# Nanobody mutations against a bacterial HAD family hydrolase

The target is a bacterial HAD family hydrolase: MMEPQGLIFDCDGTLADSMPIHWRAWEQTCNRHGLKFTEERHYALGGTPSRLIFEILGKEQGVALDPLALSQEKEAAYLLMMPDVKPVEPVIAIAREHRGKLPMAIATGGQRGCIMQLLEHLDISDWFDALVTSEDVENPKPAPDTFLLAAEKIGVAPECCRAYEDTNLGMQAIRAAGMEAIDVRKIPGMLPTREEA

The starting nanobody, numbered sequentially rather than by an antibody scheme: QVQLVETGGGLVQPGGSLRLSCTASGFTLSSYHTTWYRQAPGKQRELVAVILPNTDVTNYTDSVRGRFTISRDNTKNMVYLQMNSLKPEDTAVYYCNVGLKGSWGQGTQVTVSS

The two are predicted to dock like this:
């Protein structure tokens, strides 16, 4: 097919300019607990669930920690800062253009509660026919699970979907799902291109 | 139909206390991130406090930290905001929200003045 029959969007960094706000929450939480975590690494691990990131940090640094508790602390910090998040206008324009014309879904590594609040804040909560989060699938990005489930929920074969992402792990997930992959970092007028490890 | 109702506001002297209640109908409140917002006349709504679903994990903006406490009673399907050491700056209409479109209630007025 030359044209897509369904659109699938990542949320953080794709529809919403939320990665800097997530970084503030990560920095605050990690500093409070004496954990080392760099902004560069935050972007490199984009798409990875917060609980898994805390597991990695604890293992690497030899620190006994409760990944679920720290993930929840970071999530609560993010929610307080979330009103500062702005939309990614070029991507929002793409979604707006296709609203009511093509089925659309979100496939995100974020937690459902945070994403629901973010979509309400951006006033786009009713634009999408399906919301798939890391909580809905067994394997996070770069595995294709979130994108495949999103395609299923909107009733479109993966090869007929076009998917949008801003992270290397997310781009890998889209390709593994067999979808046309659009790296939003390369769209003119978008956020500055970042080199990911 | 999803609905949120805020109660417990009123007129109070500086330094006083109030307890706000958020009651949900049509859904189980504990399954959602619940936030308290406030809106002073002529200002945008601002977030005040959050409680995460199915846990006691909370957070607060700096302007209320140490004075306000958000809590939940799952048996009554309610979330509370205990407000202590109230200041004139806390005067606002207070709302609870769970991120569902169309669920904003009427809010409850809190007025702190001598």
């Amino acid at each position: 097919m030359m044209e897509p029959q369904g659109l699938i969007f990542d949320c953080d960094g794709t529809l919403a300019d939320s990665m800097p706000i997530h970084w503030r929450a990560w920095e605050q939480t990690c500093n409070r607990h004496g954990l080392k975590f760099t902004e560069e690494r935050h972007y490199a691990l984009g798409g990875t669930p917060s609980r898994l990131i805390f597991e990695i940090l604890g293992k690497e640094q030899g620190v006994a920690l409760d990944p679920l508790a720290l993930s929840q602390e970071k999530e609560a910090a993010y929610l307080l800062m979330m009103p500062d998040v702005k939309p990614v206008e070029p991507v929002i324009a793409i979604a707006r253009e296709h609203r009511g014309k093509l089925p659309m879904a979100i496939a995100t590594g974020g937690q459902r509660g945070c994403i629901m609040q973010l979509l309400e804040h951006l006033d786009i909560s009713d634009w999408f026919d399906a919301l798939v989060t890391s909580e809905d699938v067994e394997n996070p990005k770069p595995a294709p699970d979130t994108f495949l489930l999103a395609a299923e929920k909107i009733g479109v074969a993966p090869e007929c979907c076009r998917a949008y992402e801003d992270t290397n792990l997310g781009m890998q997930a889209i390709r593994a799902a067999g979808m046309e992959a659009i790296d939003v970092r390369k769209i003119p007028g978008m956020l500055p291109t970042r080199e990911e490890a | 139909q999803v609905q949120l109702v805020e109660t417990g506001g009123g007129l109070v002297q500086p330094g006083g206390s109030l307890r706000l209640s958020c009651t949900a109908s049509g859904f189980t409140l504990s399954s959602y991130h619940t936030t308290w917002y406030r809106q002073a006349p002529g200002k945008q709504r601002e977030l005040v406090a959050v409680i995460l679903p199915n846990t006691d994990v909370t957070n607060y903006t700096d302007s209320v930290r140490g004075r306000f406490t958000i809590s939940r009673d799952n048996t009554k399907n309610m979330v509370y905001l205990q407000m202590n050491s109230l200041k004139p700056e806390d005067t606002a209409v207070y709302y609870c929200n769970v991120g569902l479109k169309g669920s904003w209630g009427q809010g409850t007025q809190v007025t702190v003045s001598s």

All structures and outcomes here are computed from models of the interface, not measured.

## CDR2 and the target helix around A76

V50I, in CDR2, is predicted to be very harmful. Valine rests against target A76, L79 and L80, while isoleucine keeps only the leucines. Binder T35 gains a hydrogen bond to target Q117 and binder W104 gains packing against target E120, but these do not compensate. The extra carbon probably spoils a close hydrophobic fit.

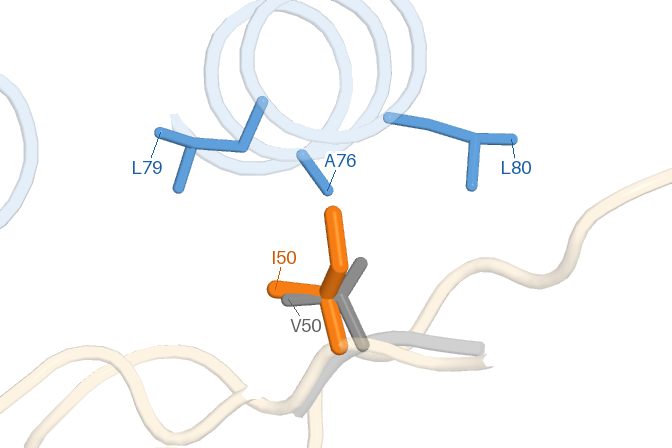
V50I, with the old side chain in gray, the new one in orange, and target A76, L79 and L80 in blue. Only one of the repeated predictions is pictured each time, with dashes for its possible hydrogen bonds; the text counts only contacts that most of the models share.

V57I, further along CDR2, is disfavored by the calculation. Both side chains lie against target Q72, so the contacts do not explain the difference.

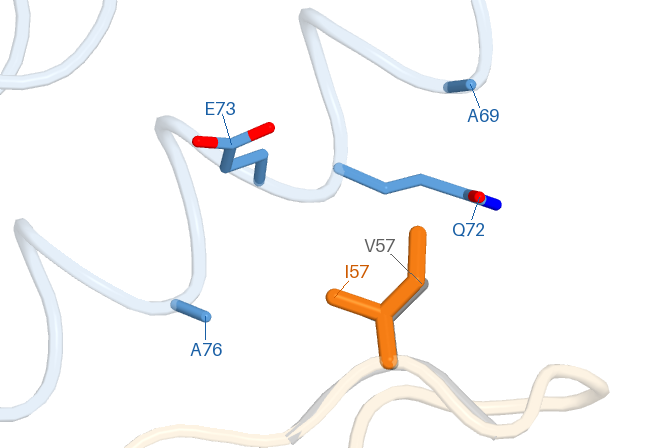
V57I with target A69, Q72, E73 and A76.

## CDR3 and CDR1 near target M116

G99K, in CDR3, is strongly disfavored. Glycine only grazes target M116, Q117 and E120, and with lysine the nanobody cannot be placed reliably. A salt bridge to that glutamate looks plausible on paper, but there may be no room for a side chain.

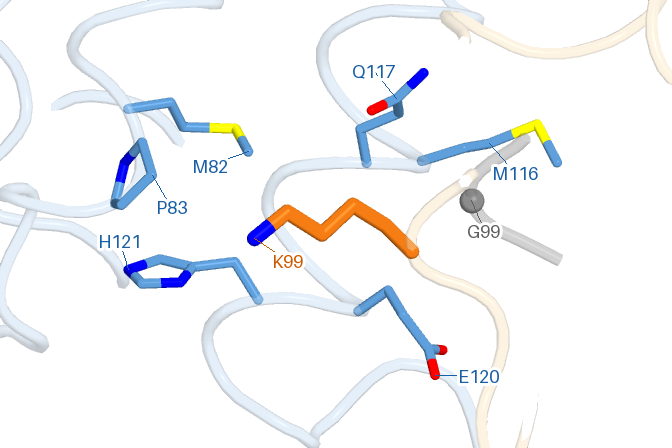
G99K with target residues including M116, Q117 and E120.

G99V is predicted to be very harmful. Valine makes fuller contact with target M116 and Q117, but binder Y32 leaves target M116, binder H33 loses its backbone hydrogen bond to target Q117, and binder V50 leaves target L79. Added bulk here seems to push the neighboring loops off the target.

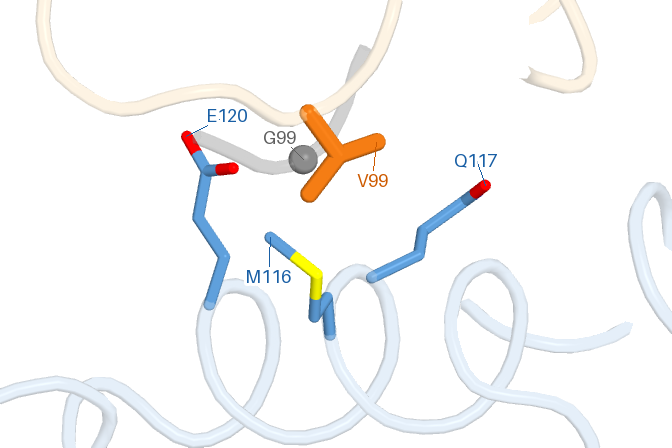
G99V beside target M116, Q117 and E120.

The calculation strongly disfavors Y32R in CDR1. Tyrosine lies against target M116, whereas the arginine design has no dependable binding mode. Aromatic rings pair well with methionine, and a flexible, charged side chain is probably a poor substitute.

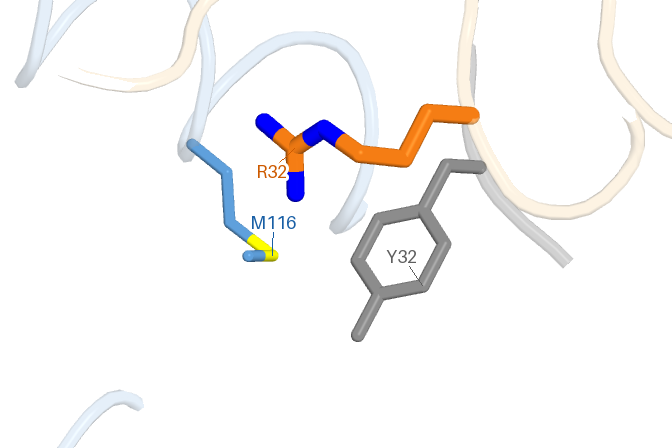
Y32R next to target M116.

## Positions facing the two target helices

N59E, in CDR2, is predicted to be very harmful. Asparagine sits against target A76 and L80, and with glutamate the modelled complex becomes uncertain. That nonpolar patch may accept a compact, neutral amide far more easily than a longer, charged group.

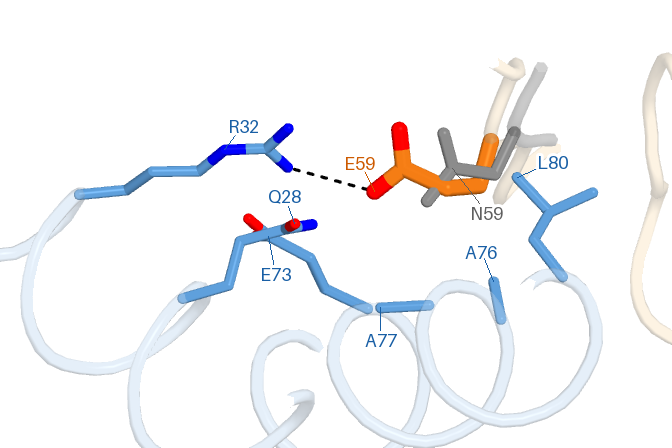
N59E with target residues including E73, A76, A77 and L80.

L100I, in CDR3, is predicted to be helpful, and this design replaces the start as the parent sequence. Leucine presses against target M116, while isoleucine only brushes target M116 and E120. Lighter contact does not explain the gain, though branching nearer the backbone might suit the loop's shape.

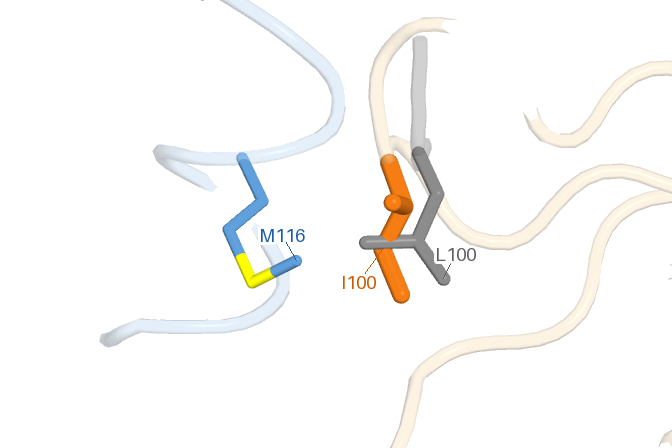
L100I beside target M116.

N97D, in CDR3 of the new parent sequence, is strongly disfavored. Asparagine lightly touches target Q117 and E120. Aspartate has almost the same shape but brings a negative charge close to that glutamate, so repulsion is the likely cause.

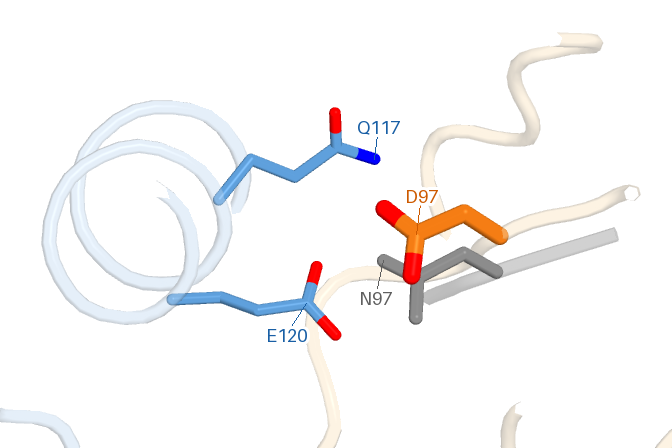
N97D with target Q117 and E120.

In CDR1, T35K is predicted to be very harmful. Threonine just reaches target Q117, and the lysine design yields no convincing complex. Light contact need not mean free space, and a long side chain may not fit here.

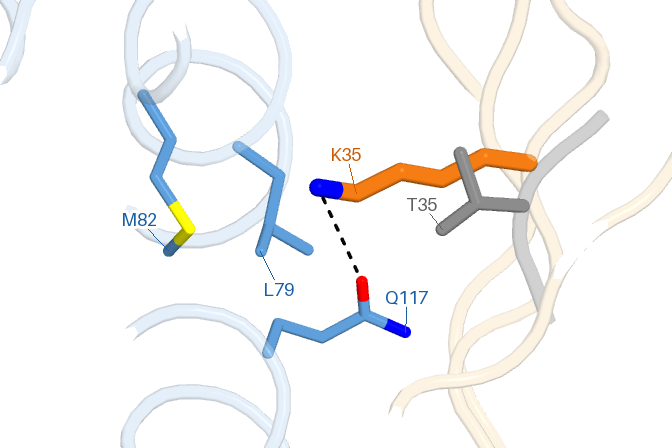
T35K with target L79, M82 and Q117.

N59W is strongly disfavored by the calculation. Asparagine's contact with target A76 and L80 gives way to an uncertain placement of the whole nanobody. Since both glutamate and a large hydrophobic ring fare badly, this CDR2 position probably needs something compact.

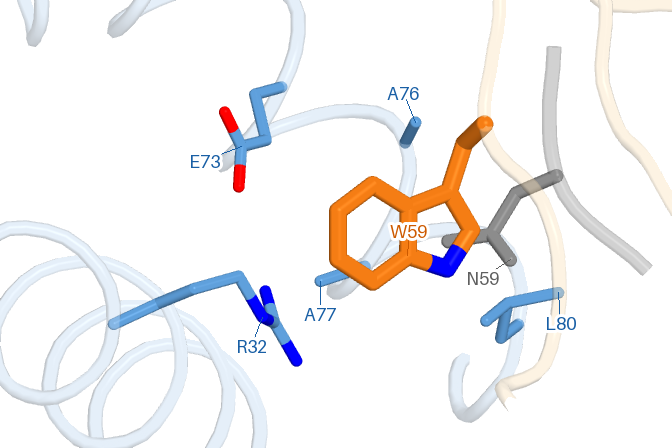
N59W with target R32, E73, A76, A77 and L80.

T35Y comes out as very harmful in the prediction. Threonine sits at the edge of target Q117, while tyrosine leaves no trustworthy arrangement to inspect. Lysine and tyrosine differ chemically but are both much larger than threonine, which suggests a size limit.

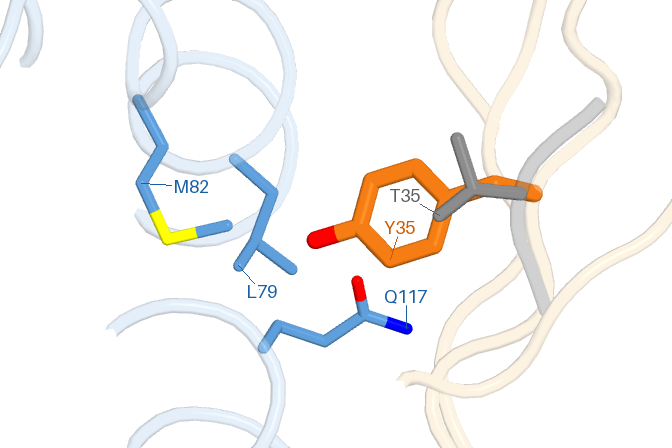
T35Y with target L79, M82 and Q117.

The calculation strongly disfavors L52E in CDR2. In the parent sequence, leucine lies across target Q72, E75 and A76; with glutamate, no reliable complex emerges. The mutation probably sacrifices a well-fitted nonpolar side chain while placing an acid near target E75.

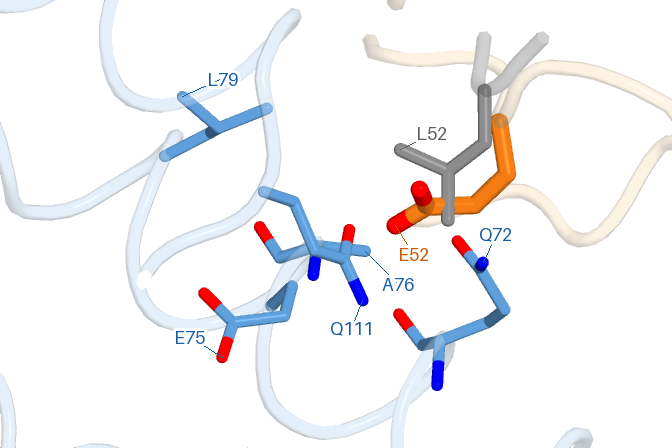
L52E with target Q72, E75, A76, L79 and Q111.

Back in CDR3, G99D is predicted to be very harmful. Glycine skims target M116, Q117 and E120, and the aspartate design cannot be positioned with confidence. Repulsion from the glutamate may contribute, but positive, nonpolar and negative replacements all fare badly. That points to limited space or a backbone shape that needs glycine.

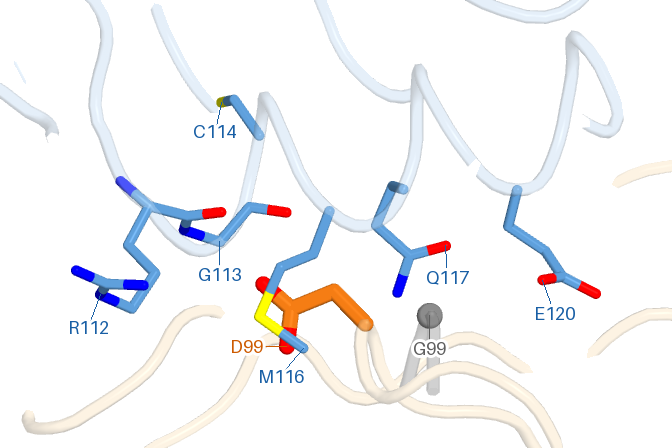
G99D laid onto the parent sequence's pose, with target residues including M116, Q117 and E120.

## CDR1 and CDR2, in and around the contact surface

T58Y, in CDR2, is disfavored. Either residue makes only glancing contact with target A76. Binder N97 gains a hydrogen bond to target E120, and binder W104 settles against the same glutamate, so the contacts offer no clear reason for the setback.

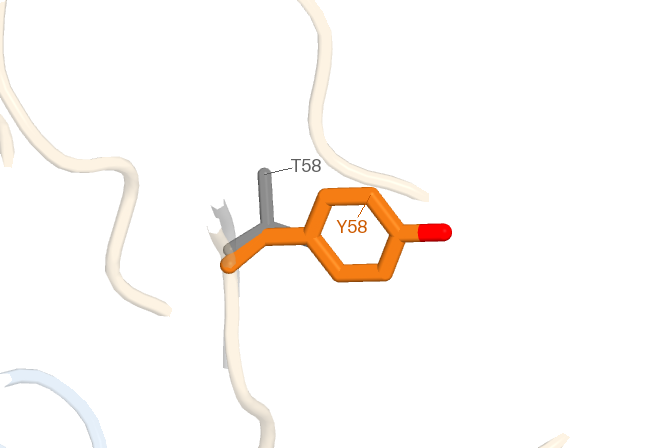
T58Y, with no target residue close enough to draw.

S30N, in CDR1, is favored by the calculation and joins L100I in the parent sequence. Neither serine nor asparagine holds a consistent contact with the target. The benefit may be indirect, perhaps through the conformation of the loop that carries binder Y32 and H33.

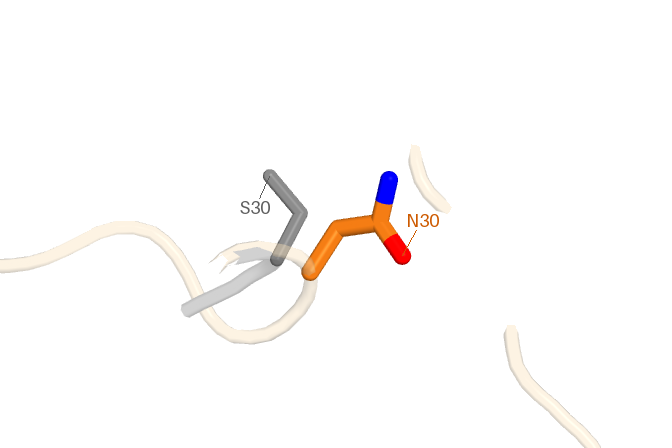
S30N, with no target residue near enough to show.

P53S, in CDR2, is predicted to be helpful and is also carried forward. Neither residue steadily touches the target, but contacts shift elsewhere: binder H33 now meets target C114, binder T35 meets target L79, and binder T61 meets target L80, while binder T55 lets go of target Q72. Removing proline's backbone constraint may let the nanobody seat better.

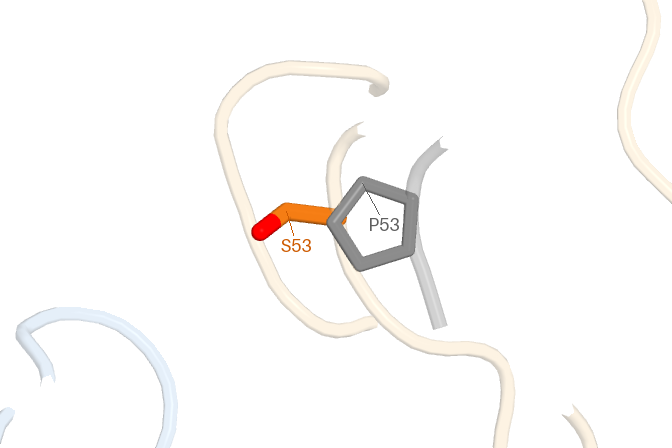
P53S, with no target residue within drawing range.

L52F is strongly disfavored. Phenylalanine touches the same target residues as leucine, Q72, E75 and A76. Further away, however, binder T61 loses target L80, binder N97 loses a hydrogen bond to target E120, and binder I100 loses its packing against target M116, all contacts that the current parent sequence makes. The larger ring may tilt the nanobody. Taken with L52E, this suggests that leucine's shape matters as well as its nonpolar character.

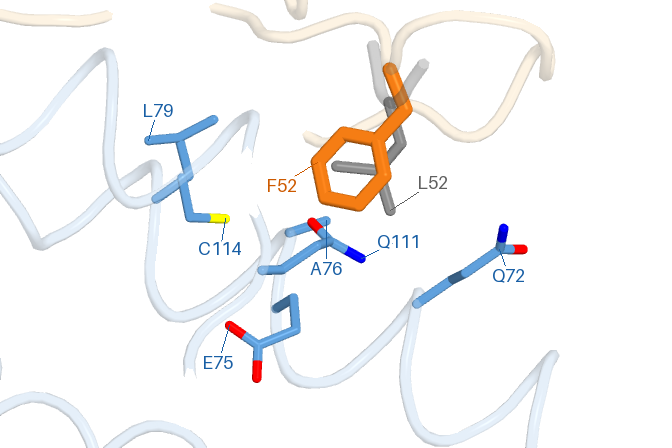
L52F with target residues including Q72, E75, A76 and L79.

## The whole interface

The best design is S30N/P53S/L100I, which the calculation strongly favors over the start: QVQLVETGGGLVQPGGSLRLSCTASGFTLNSYHTTWYRQAPGKQRELVAVILSNTDVTNYTDSVRGRFTISRDNTKNMVYLQMNSLKPEDTAVYYCNVGIKGSWGQGTQVTVSS

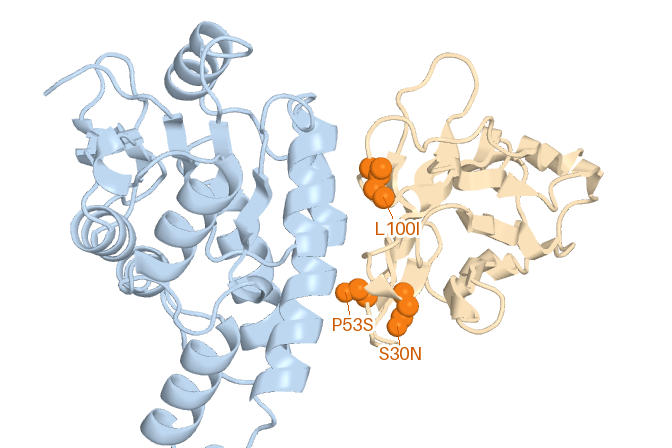
The final complex, with the target in pale blue, the binder in pale orange and the S30N/P53S/L100I side chains as orange spheres.

This design's interface is confidently predicted and spans two target helices. Along the helix from Q72 to P83, the predictions favor closely fitted aliphatic side chains: binder L47 on target L80 and P83, binder V50 on target A76, L79 and L80, and binder L52 and V57 around target Q72. The binder's compact, neutral T35, N59 and T61 complete that surface.

Along the helix from G113 to E120, the model combines packing with hydrogen bonds. Binder Y32 and I100 give target M116 an aromatic and an aliphatic partner. Binder H33 bridges both helices, with a hydrogen bond to target E75 and a backbone hydrogen bond to target Q117, which also bonds with binder T35 and N97. Target E120 accepts hydrogen bonds from the neutral donors N97 and W104 of the binder. Beyond the helix, binder K101 forms a salt bridge with target D126. The roles of binder H33, L47, T61, K101 and W104 rest on modelled contacts alone, since no design mutates them.

Overall, the predictions favor a binder that keeps glycine at 99, tyrosine at 32, valine at 50 and 57, leucine at 52, and small neutral residues at 35 and 59. They disfavor extra bulk in the contact surface, acids near target E75 or E120, and charges against the nonpolar patches. The gains they favor come from modest chemical changes: an isomer swap at 100, and small polar residues at loop positions 30 and 53, away from direct contact.